The target is a DUF4783 domain-containing protein from Bacteroidaceae. Its binding site lies mostly across β-strands, with a few adjoining loops, and mixes hydrophobic side chains with charged and polar ones.

Target sequence: MKKQVLFWLFCLWTGVAALMAQEIPAEVLTAFQKGSSKGLTRYMGDKVELVILSKTTHADKEMASDILTDFFAKNKVSRFDVRHQGKRNESGFLVGTMQTGRGTYRVNCFLRKVNSNYIIHQIRIDKTNE

Starting nanobody (VHH): EVQLVESGGGLVQPGGSLRLSCAASGFTFYNYNMSWVRQAPGKGLEWVATIIAFGGFTDYVDSVKGRFTISRDNAKKSLYLQMNSLRAEDTAVYYCARGYGGFDDFDYRGQGTLVTVSS

Here is the predicted structure of the unmutated complex.
């Protein structure tokens, strides 16, 4: 019920705003759903900020890949639901809920659009029951 | 408890400058994106600027680009807004805000500091 209302409001926003705004790449959403480190690092530049379970790392692509691979190996993703997304100027953001075998996480992903391409600048993953 | 305390507001003439500060406590500051938002008299909240946790990315509302600079000092748990070439339209209460998931979505803000740009 509440997710349906949020989905309709979000779709109404996206439907109306689709004439004026761009969506976050579907491949990023799929990467979170599948727990795909490779799918996420494809959208990274030289550096990315990772805030994983209260540990902050300023990582290059290789380090980010290692960190995310370890996280997804320990937290097999069963579902990823987009709760909110938006765009302001060249910045985009995604907020989602990630369900795994080890619990539910809130995921925040901060992106910048450069020449029609999005680059991930930050991924945050927090436990939701704290 | 999360606390954000703004300072540095005041009365300034058009063309002048001010530097706002925000002291953060009660959370691990370098784990969060931070923003400045403002509220002009009788208006809603307007996002002004955002800086990510380690400062590698900043963005601004178009009306302040080139005039305002957001910065942070994670060691001092402080957020700053350098405001140059101030205009009457910049008159507002300025709030330090902790970023949650986006530019229009924050979970905590301070009490604000008033900036008045007037002859």
């Amino acid at each position: 019920m509440k997710k349906q209302v949020l989905f309709w409001l979000f779709c109404l926003w996206t439907g109306v705003a689709a004439l004026m705004a761009q969506e976050i790449p579907a491949e990023v959403l799929t990467a979170f759903q599948k727990g795909s480190s490779k799918g996420l690092t494809r959208y990274m530049g030289d550096k990315v900020e990772l805030v994983i379970l209260s540990k902050t790392t300023h990582a290059d692509k290789e380090m980010a890949s290692d960190i995310l691979t370890d996280f997804f190996a320990k937290n097999k993703v069963s579902r990823f639901d987009v709760r909110h997304q938006g765009k302001r100027n060249e910045s985009g953001f995604l907020v989602g809920t990630m369900q795994t075998g080890r619990g539910t996480y809130r995921v925040n992903c901060f992106l910048r659009k450069v020449n029609s391409n999005y680059i991930i600048h930050q991924i945050r993953i927090d436990k939701t029951n704290e | 408890e999360v606390q954000l305390v703004e300072s540095g507001g005041g009365l300034v003439q058009p063309g002048g400058s001010l530097r706002l500060s925000c002291a953060a406590s009660g959370f691990t500051f370098y784990n969060y994106n931070m923003s400045w938002v403002r509220q002009a008299p009788g208006k809603g909240l307007e996002w002004v600027a955002t800086i990510i946790a380690f400062g590698g990315f900043t963005d601004y509302v178009d009306s302040v680009k080139g005039r305002f600079t957001i910065s942070r000092d994670n060691a001092k748990k402080s957020l700053y807004l350098q405001m140059n070439s101030l205009r009457a339209e910049d008159t507002a209460v300025y709030y330090c805000a902790r970023g949650y998931g986006g530019f229009d979505d924050f979970d905590y803000r301070g009490q604000g500091t008033l900036v008045t740009v007037s002859s």

Numbering runs sequentially along each chain, without an antibody scheme. Every mutation is in the binder, and each step is made from and compared with the running best. All structures here are computed, and every verdict on binding comes from prediction rather than measurement.

## Step 1: F54L and G56S

Problem: What happens when F54L and G56S put a smaller hydrophobic side chain and a hydroxyl into CDR2?

Solution: The pair outperforms the start by a wide margin in silico and becomes the running best. Leu54 keeps phenylalanine's backbone hydrogen bond to target Glu49 and its packing against target Glu49 and Thr56, and also reaches His58. Where Gly56 only grazed target Glu49, Ser56 bonds to it through both backbone and side chain, and the binder's Gly55 backbone joins in. Surrounding the carboxylate with donors probably helps, though this step cannot separate the mutations.

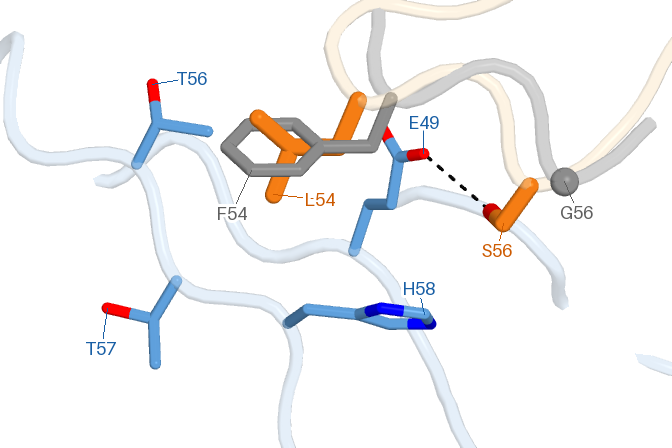
F54L and G56S, with old side chains in gray, new ones in orange, and target Glu49, Thr56 and His58 in blue. These views use one predicted model apiece and draw its polar contacts as dashes; some don't hold up in repeat predictions, and the text doesn't count them.

## Step 2: Y30H and N33L

Problem: How does CDR1 respond to Y30H with N33L?

Solution: This variant badly underperforms in silico and has no reliable docked structure. Previously, Tyr30 lay against target Thr56 and Asn33 hydrogen-bonded to target Gln122. Leucine's side chain cannot make that bond, but either mutation could be responsible.

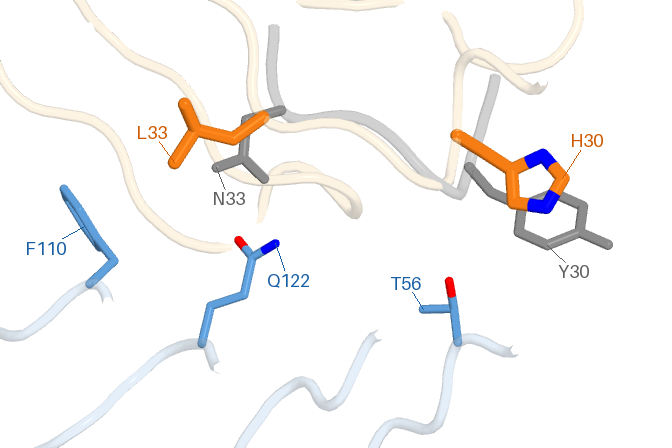
N33L and Y30H near target Thr56, Phe110 and Gln122.

## Step 3: G99V

Problem: G99V gives a CDR3 glycine a branched side chain. What follows?

Solution: It outperforms the running best in silico and is carried forward. Gly99 had no lasting target contact, and Val99 only brushes target Phe110. Binder Tyr100 regains packing against target Arg106, lost in step 1, while binder Phe57 leaves target Phe110. So little direct contact suggests that valine acts by steadying the loop.

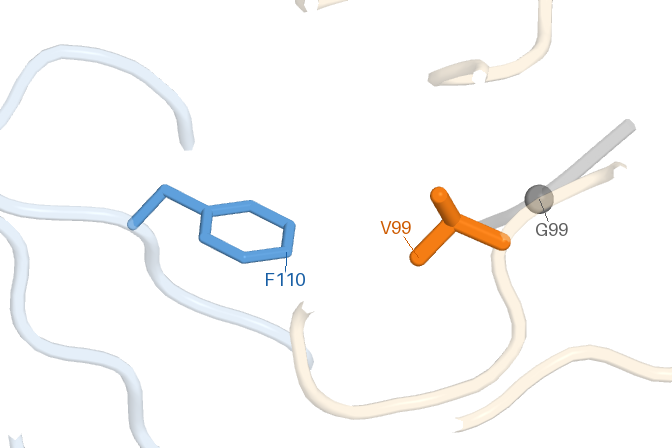
G99V beside target Phe110.

## Step 4: L54F

Problem: What if L54F returns phenylalanine to CDR2 while Ser56 stays?

Solution: In silico, the reversal underperforms heavily. The ring meets the same target residues as leucine, Glu49, Thr56 and His58, but binder Ser56 loses its backbone bond to Glu49. Leucine therefore matters in its own right, perhaps because its shape lets the loop settle around the carboxylate.

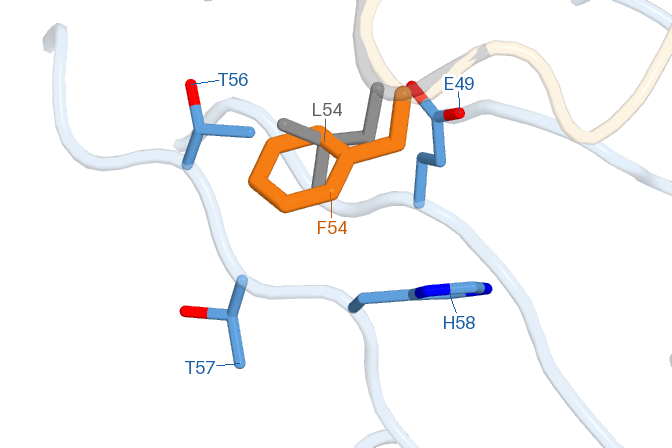
L54F with target Glu49, Thr56 and His58.

## Step 5: N31W and G101Q

Problem: What does added bulk do, with N31W in CDR1 and G101Q in CDR3?

Solution: The pair greatly underperforms in silico. Asn31 hydrogen-bonded to target Thr56 and the target Ser54 backbone. Trp31 trades those bonds for packing against Ser54, keeping its backbone bond to target Arg124. Gln101 rests on target Val95, whereas glycine skimmed Val95, Arg106, Asn108 and Phe110. Lost bonds or crowding could explain the drop.

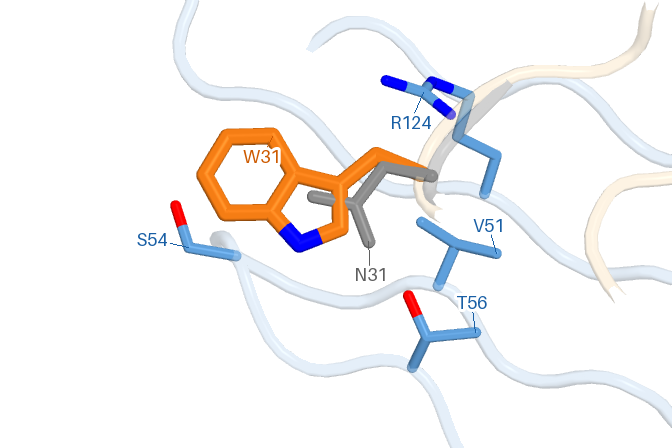
N31W among target Val51, Ser54, Thr56 and Arg124.

## Step 6: D59Q

Problem: Does it matter if D59Q makes this CDR2 residue longer and neutral?

Solution: The variant roughly ties with the running best in silico, and Asp59 stays. Gln59 preserves the hydrogen bond to target Ser91, packs against it and adds a bond to target Glu90. Extra polar contacts may only repay the cost of displacing water.

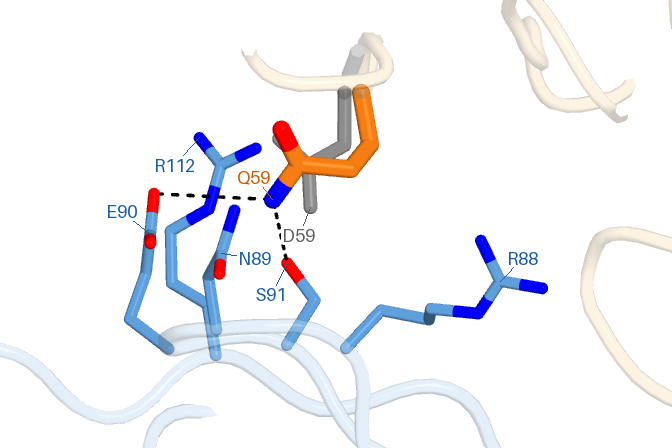
D59Q near target Glu90, Ser91 and Arg112.

## Step 7: N31D

Problem: N31D turns a CDR1 amide into a similarly shaped acid. How does it fare?

Solution: It underperforms sharply in silico. Asp31 retains the bonds to target Thr56 and Arg124 and packs against target Val51, but loses the bond to the target Ser54 backbone. Asparagine's side chain can donate a hydrogen bond and aspartate's cannot, a plausible cause alongside the new charge.

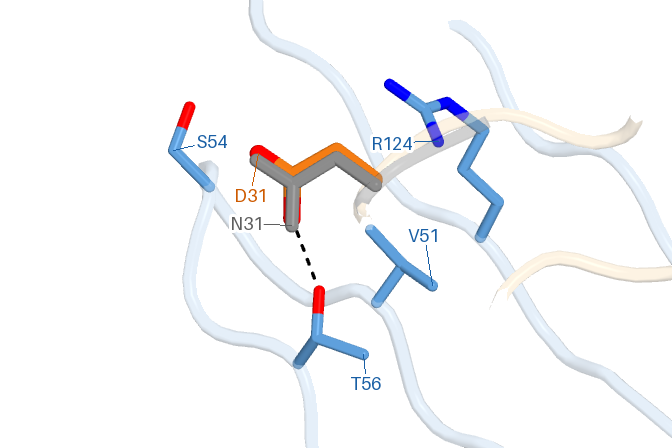
N31D with target Val51, Ser54, Thr56 and Arg124.

## Step 8: G55F and F57W

Problem: What comes of adding aromatic surface to CDR2 through G55F and F57W?

Solution: The design underperforms by a large margin in silico. Phe55 reaches target Lys47, Val48 and His121 but gives up glycine's backbone bond to Glu49. Trp57 keeps target Ser91 and Arg112 while exchanging His121 for Glu90. Binder Asn31 and Ile52 also lose contacts, suggesting that the bulk disturbs the surrounding fit.

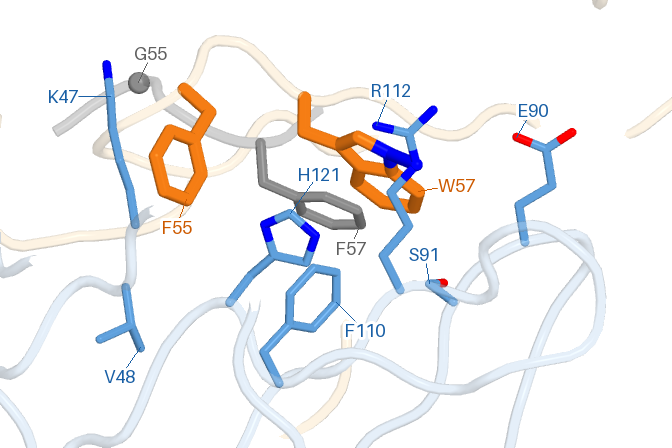
F57W and G55F near target Lys47, Val48, Glu90, Ser91, Arg112 and His121.

## Step 9: N31S and Y100L

Problem: How do smaller side chains fare, with N31S in CDR1 and Y100L in CDR3?

Solution: Together they underperform in silico. Ser31 holds the bonds to target Thr56 and Arg124 but misses the target Ser54 backbone. Leu100 lies against target Arg106, as tyrosine did, and adds a backbone bond to target Asn108. The loss at position 31 echoes step 7, although Y100L may share the blame.

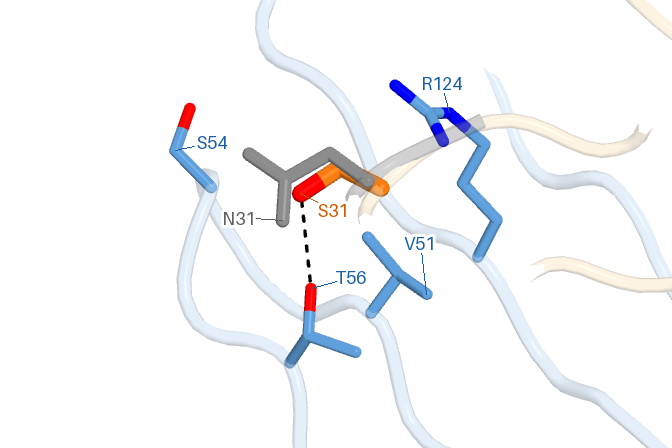
N31S beside target Val51, Ser54, Thr56 and Arg124.

## Step 10: F57N

Problem: F57N swaps a CDR2 ring for a small amide. Which does the model prefer?

Solution: Asparagine underperforms phenylalanine in silico. The ring packed against target Ser91, Arg112 and His121. Asn57 exchanges Ser91 for target Phe110 and hydrogen-bonds to Arg112 and His121, while binder Ile52 loses its contact with His121. The new bonds apparently do not make up for the aromatic surface.

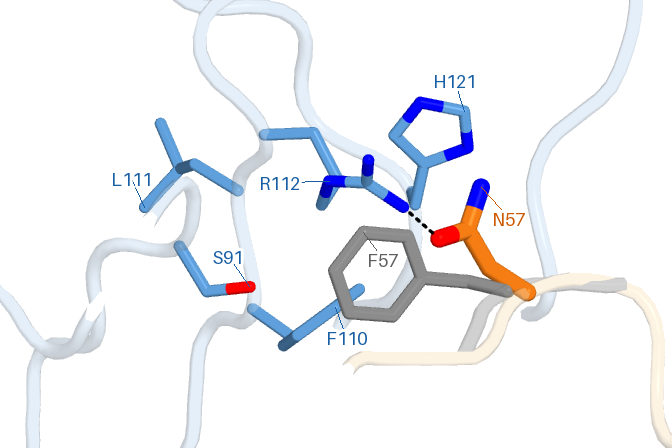
F57N among target Ser91, Phe110, Arg112 and His121.

## Step 11: N33V and A53R

Problem: What results from pairing N33V in CDR1 with A53R in CDR2?

Solution: The pair severely underperforms in silico, and its placement on the target is uncertain. Asn33 touched target Phe110 and bonded to target Gln122, while the Ala53 backbone bonded to target Glu49. Valine lacks the amide and arginine may not fit. As in step 2, a hydrophobic residue at 33 is a suspect, but is not tested alone.

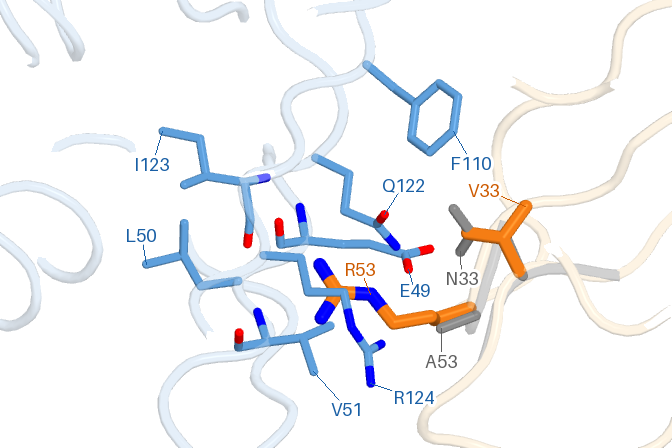
A53R and N33V laid onto the earlier design's pose, near target Glu49, Phe110 and Gln122.

## Step 12: N31T and Y100L

Problem: Suppose Y100L in CDR3 comes with N31T in CDR1. What then?

Solution: This combination underperforms the running best in silico. Thr31 keeps only the backbone bond to target Arg124, losing those to target Ser54 and Thr56, while Leu100 still meets target Arg106. A hydroxyl seems a poor substitute for the amide, though the effect of Y100L remains unresolved.

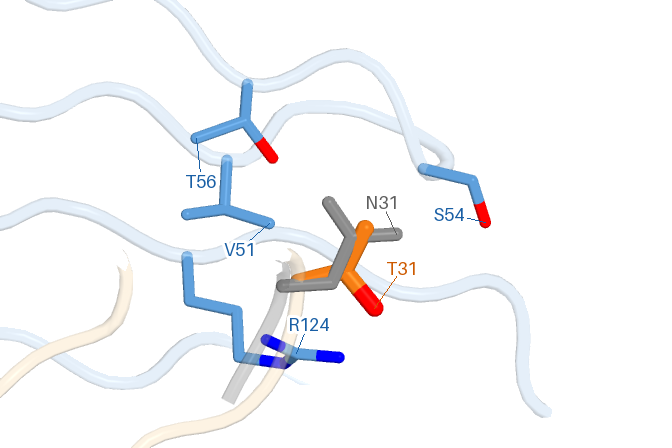
N31T near target Val51, Ser54, Thr56 and Arg124.

## Step 13: I52K

Problem: What does a positive charge in CDR2 do when introduced by I52K?

Solution: Lysine underperforms drastically in silico, leaving no trustworthy pose. Ile52 nestled against target Glu49, His121 and Gln122. Although lysine could in principle pair with the glutamate, this spot probably needs compact, nonpolar packing.

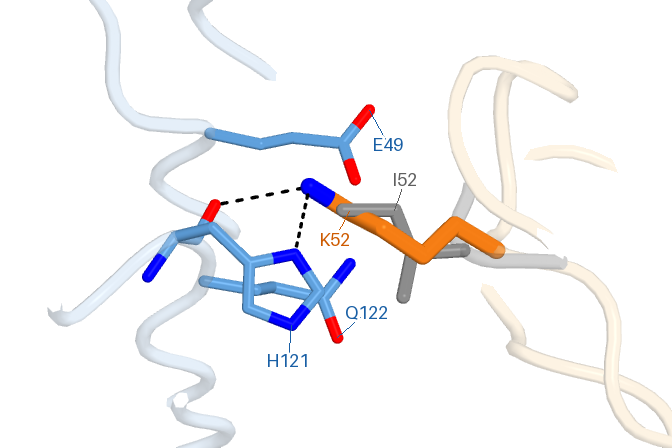
I52K with target Glu49, His121 and Gln122.

## Step 14: G101Y and F103E

Problem: G101Y adds a ring to CDR3 while F103E replaces another with an acid. What is the net effect?

Solution: In silico, the variant underperforms by a long way. Phe103 covered target Arg88, Ser91, Phe93 and Phe110, whereas Glu103 makes no persistent contact. Tyr101 leans on target Arg106 in place of glycine's light contacts. Target Glu90 gains a salt bridge with binder Lys65 but also sits near the like charge of binder Asp59. Losing the aromatic anchor is a likely cause, though not an isolated one.

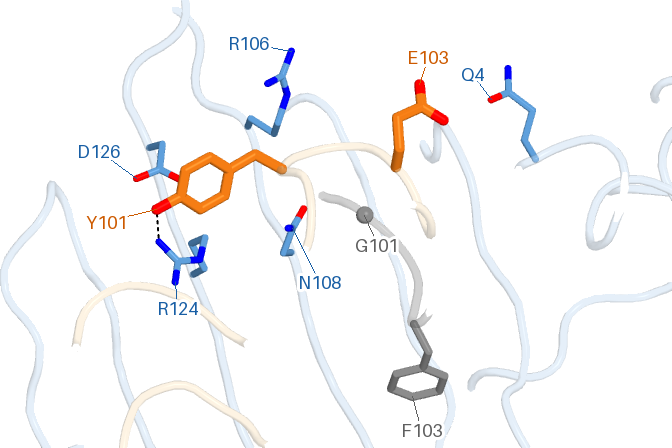
F103E and G101Y, with the old binder laid onto the new pose, near target Arg106, Asn108 and Arg124.

## Step 15: L54N

Problem: How does CDR2 take L54N, a polar replacement of similar size?

Solution: It strongly underperforms in silico. Asn54 only grazes target Glu49 and His58, losing leucine's backbone bond to Glu49 and its packing against target Thr56. Binder Asn31 and Ile52 shed contacts too. With step 4, this suggests that both nonpolar character and shape matter here.

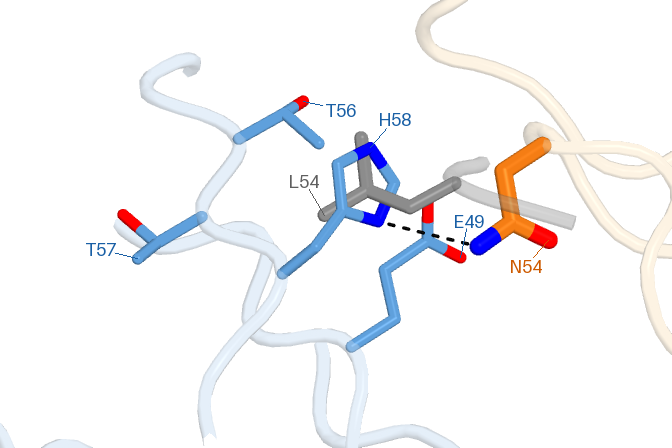
L54N beside target Glu49, Thr56 and His58.

## Step 16: G55K

Problem: What happens when G55K gives a CDR2 glycine a long, basic side chain?

Solution: The mutant underperforms steeply in silico. Lys55 finds no stable partner, and binder positions 53 and 55 both lose their backbone bonds to target Glu49. Phenylalanine at 55 also lost its bond, so the turn may need a backbone geometry that glycine adopts most easily.

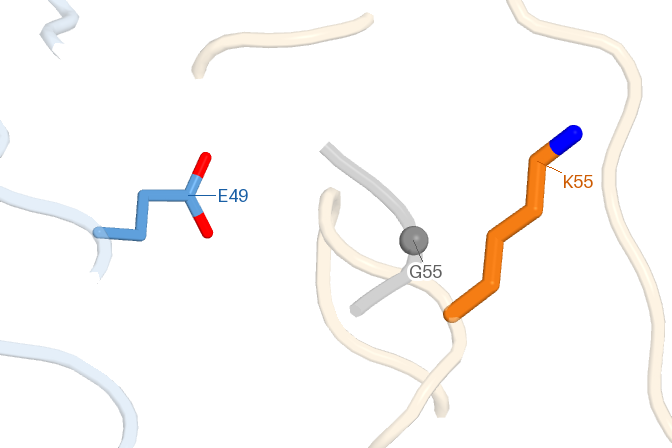
G55K near target Glu49.

## Step 17: Y30F and D59Y

Problem: Y30F removes a CDR1 hydroxyl, and D59Y replaces a CDR2 acid with a ring. How does the pair compare?

Solution: It outperforms the running best in silico and takes its place. Phe30, like tyrosine, only brushes target Thr56. Where Asp59 bonded to target Ser91, Tyr59 spreads over target Ser91, Phe110, Arg112 and His121 and hydrogen-bonds to His121. Binder Tyr100 gains a backbone bond to target Asn108, while binder Phe57 leaves Arg112. The contacts point to Tyr59, whose ring covers surface that glutamine did not, but neither mutation is tested alone.

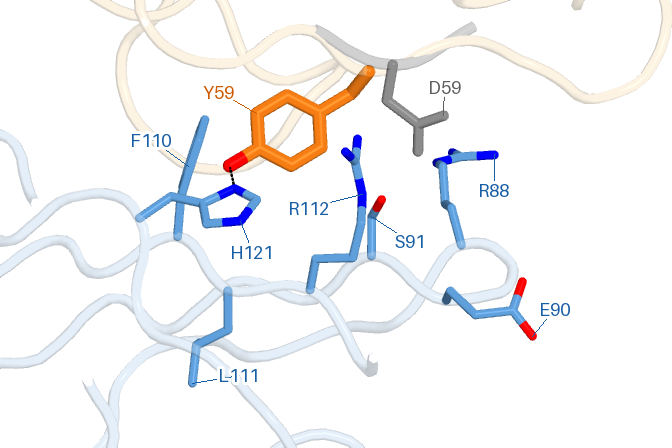
D59Y among target Ser91, Phe110, Arg112 and His121.

## What the target wants

The overall best design comes from step 17 and carries Y30F, F54L, G56S, D59Y and G99V. It far outperforms the start in silico, with a confidently predicted interface.

Final sequence: EVQLVESGGGLVQPGGSLRLSCAASGFTFFNYNMSWVRQAPGKGLEWVATIIALGSFTYYVDSVKGRFTISRDNAKKSLYLQMNSLRAEDTAVYYCARVYGGFDDFDYRGQGTLVTVSS

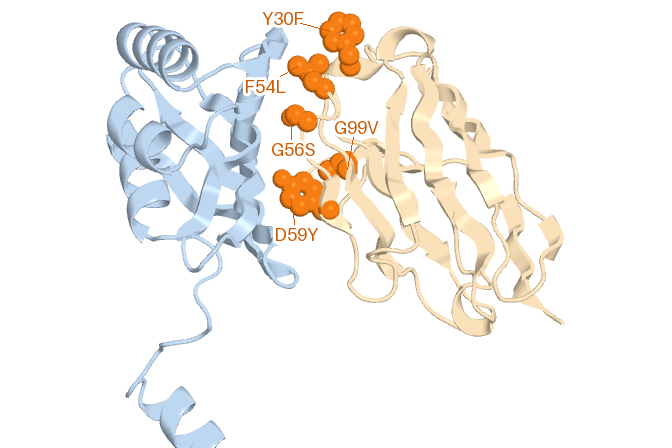
The whole final complex, with the target in pale blue, the binder in pale orange and side chains that differ from the start as orange spheres.

The predictions favor a CDR2 that wraps target Glu49 in backbone hydrogen bonds from binder Ala53, Leu54, Gly55 and Ser56, joined by the serine hydroxyl. That arrangement does best with aliphatic side chains at 52 and 54 and glycine at 55.

They also favor aromatic binder residues across the strands: Phe57 at target His121, Tyr59 at target Phe110 and Arg112, and Phe103 at target Arg88, Phe93 and Phe110. In CDR3, valine is preferred to glycine at 99, with Tyr100 lying against target Arg106. In CDR1, neutral amides fare best, with Asn31 bonding to target Thr56 and Asn33 to target Gln122. The case for binder Asn33, Ser56, Tyr59, Tyr100 and Phe103 rests on contacts and paired mutations, so it is less certain.

The predictions argue against lysine at binder positions 52 or 55, phenylalanine or asparagine at 54, an acid at 31, and trading the ring at 57 for a small amide. In these models, a nearby opposite charge or an extra hydrogen bond is no substitute for a close fit.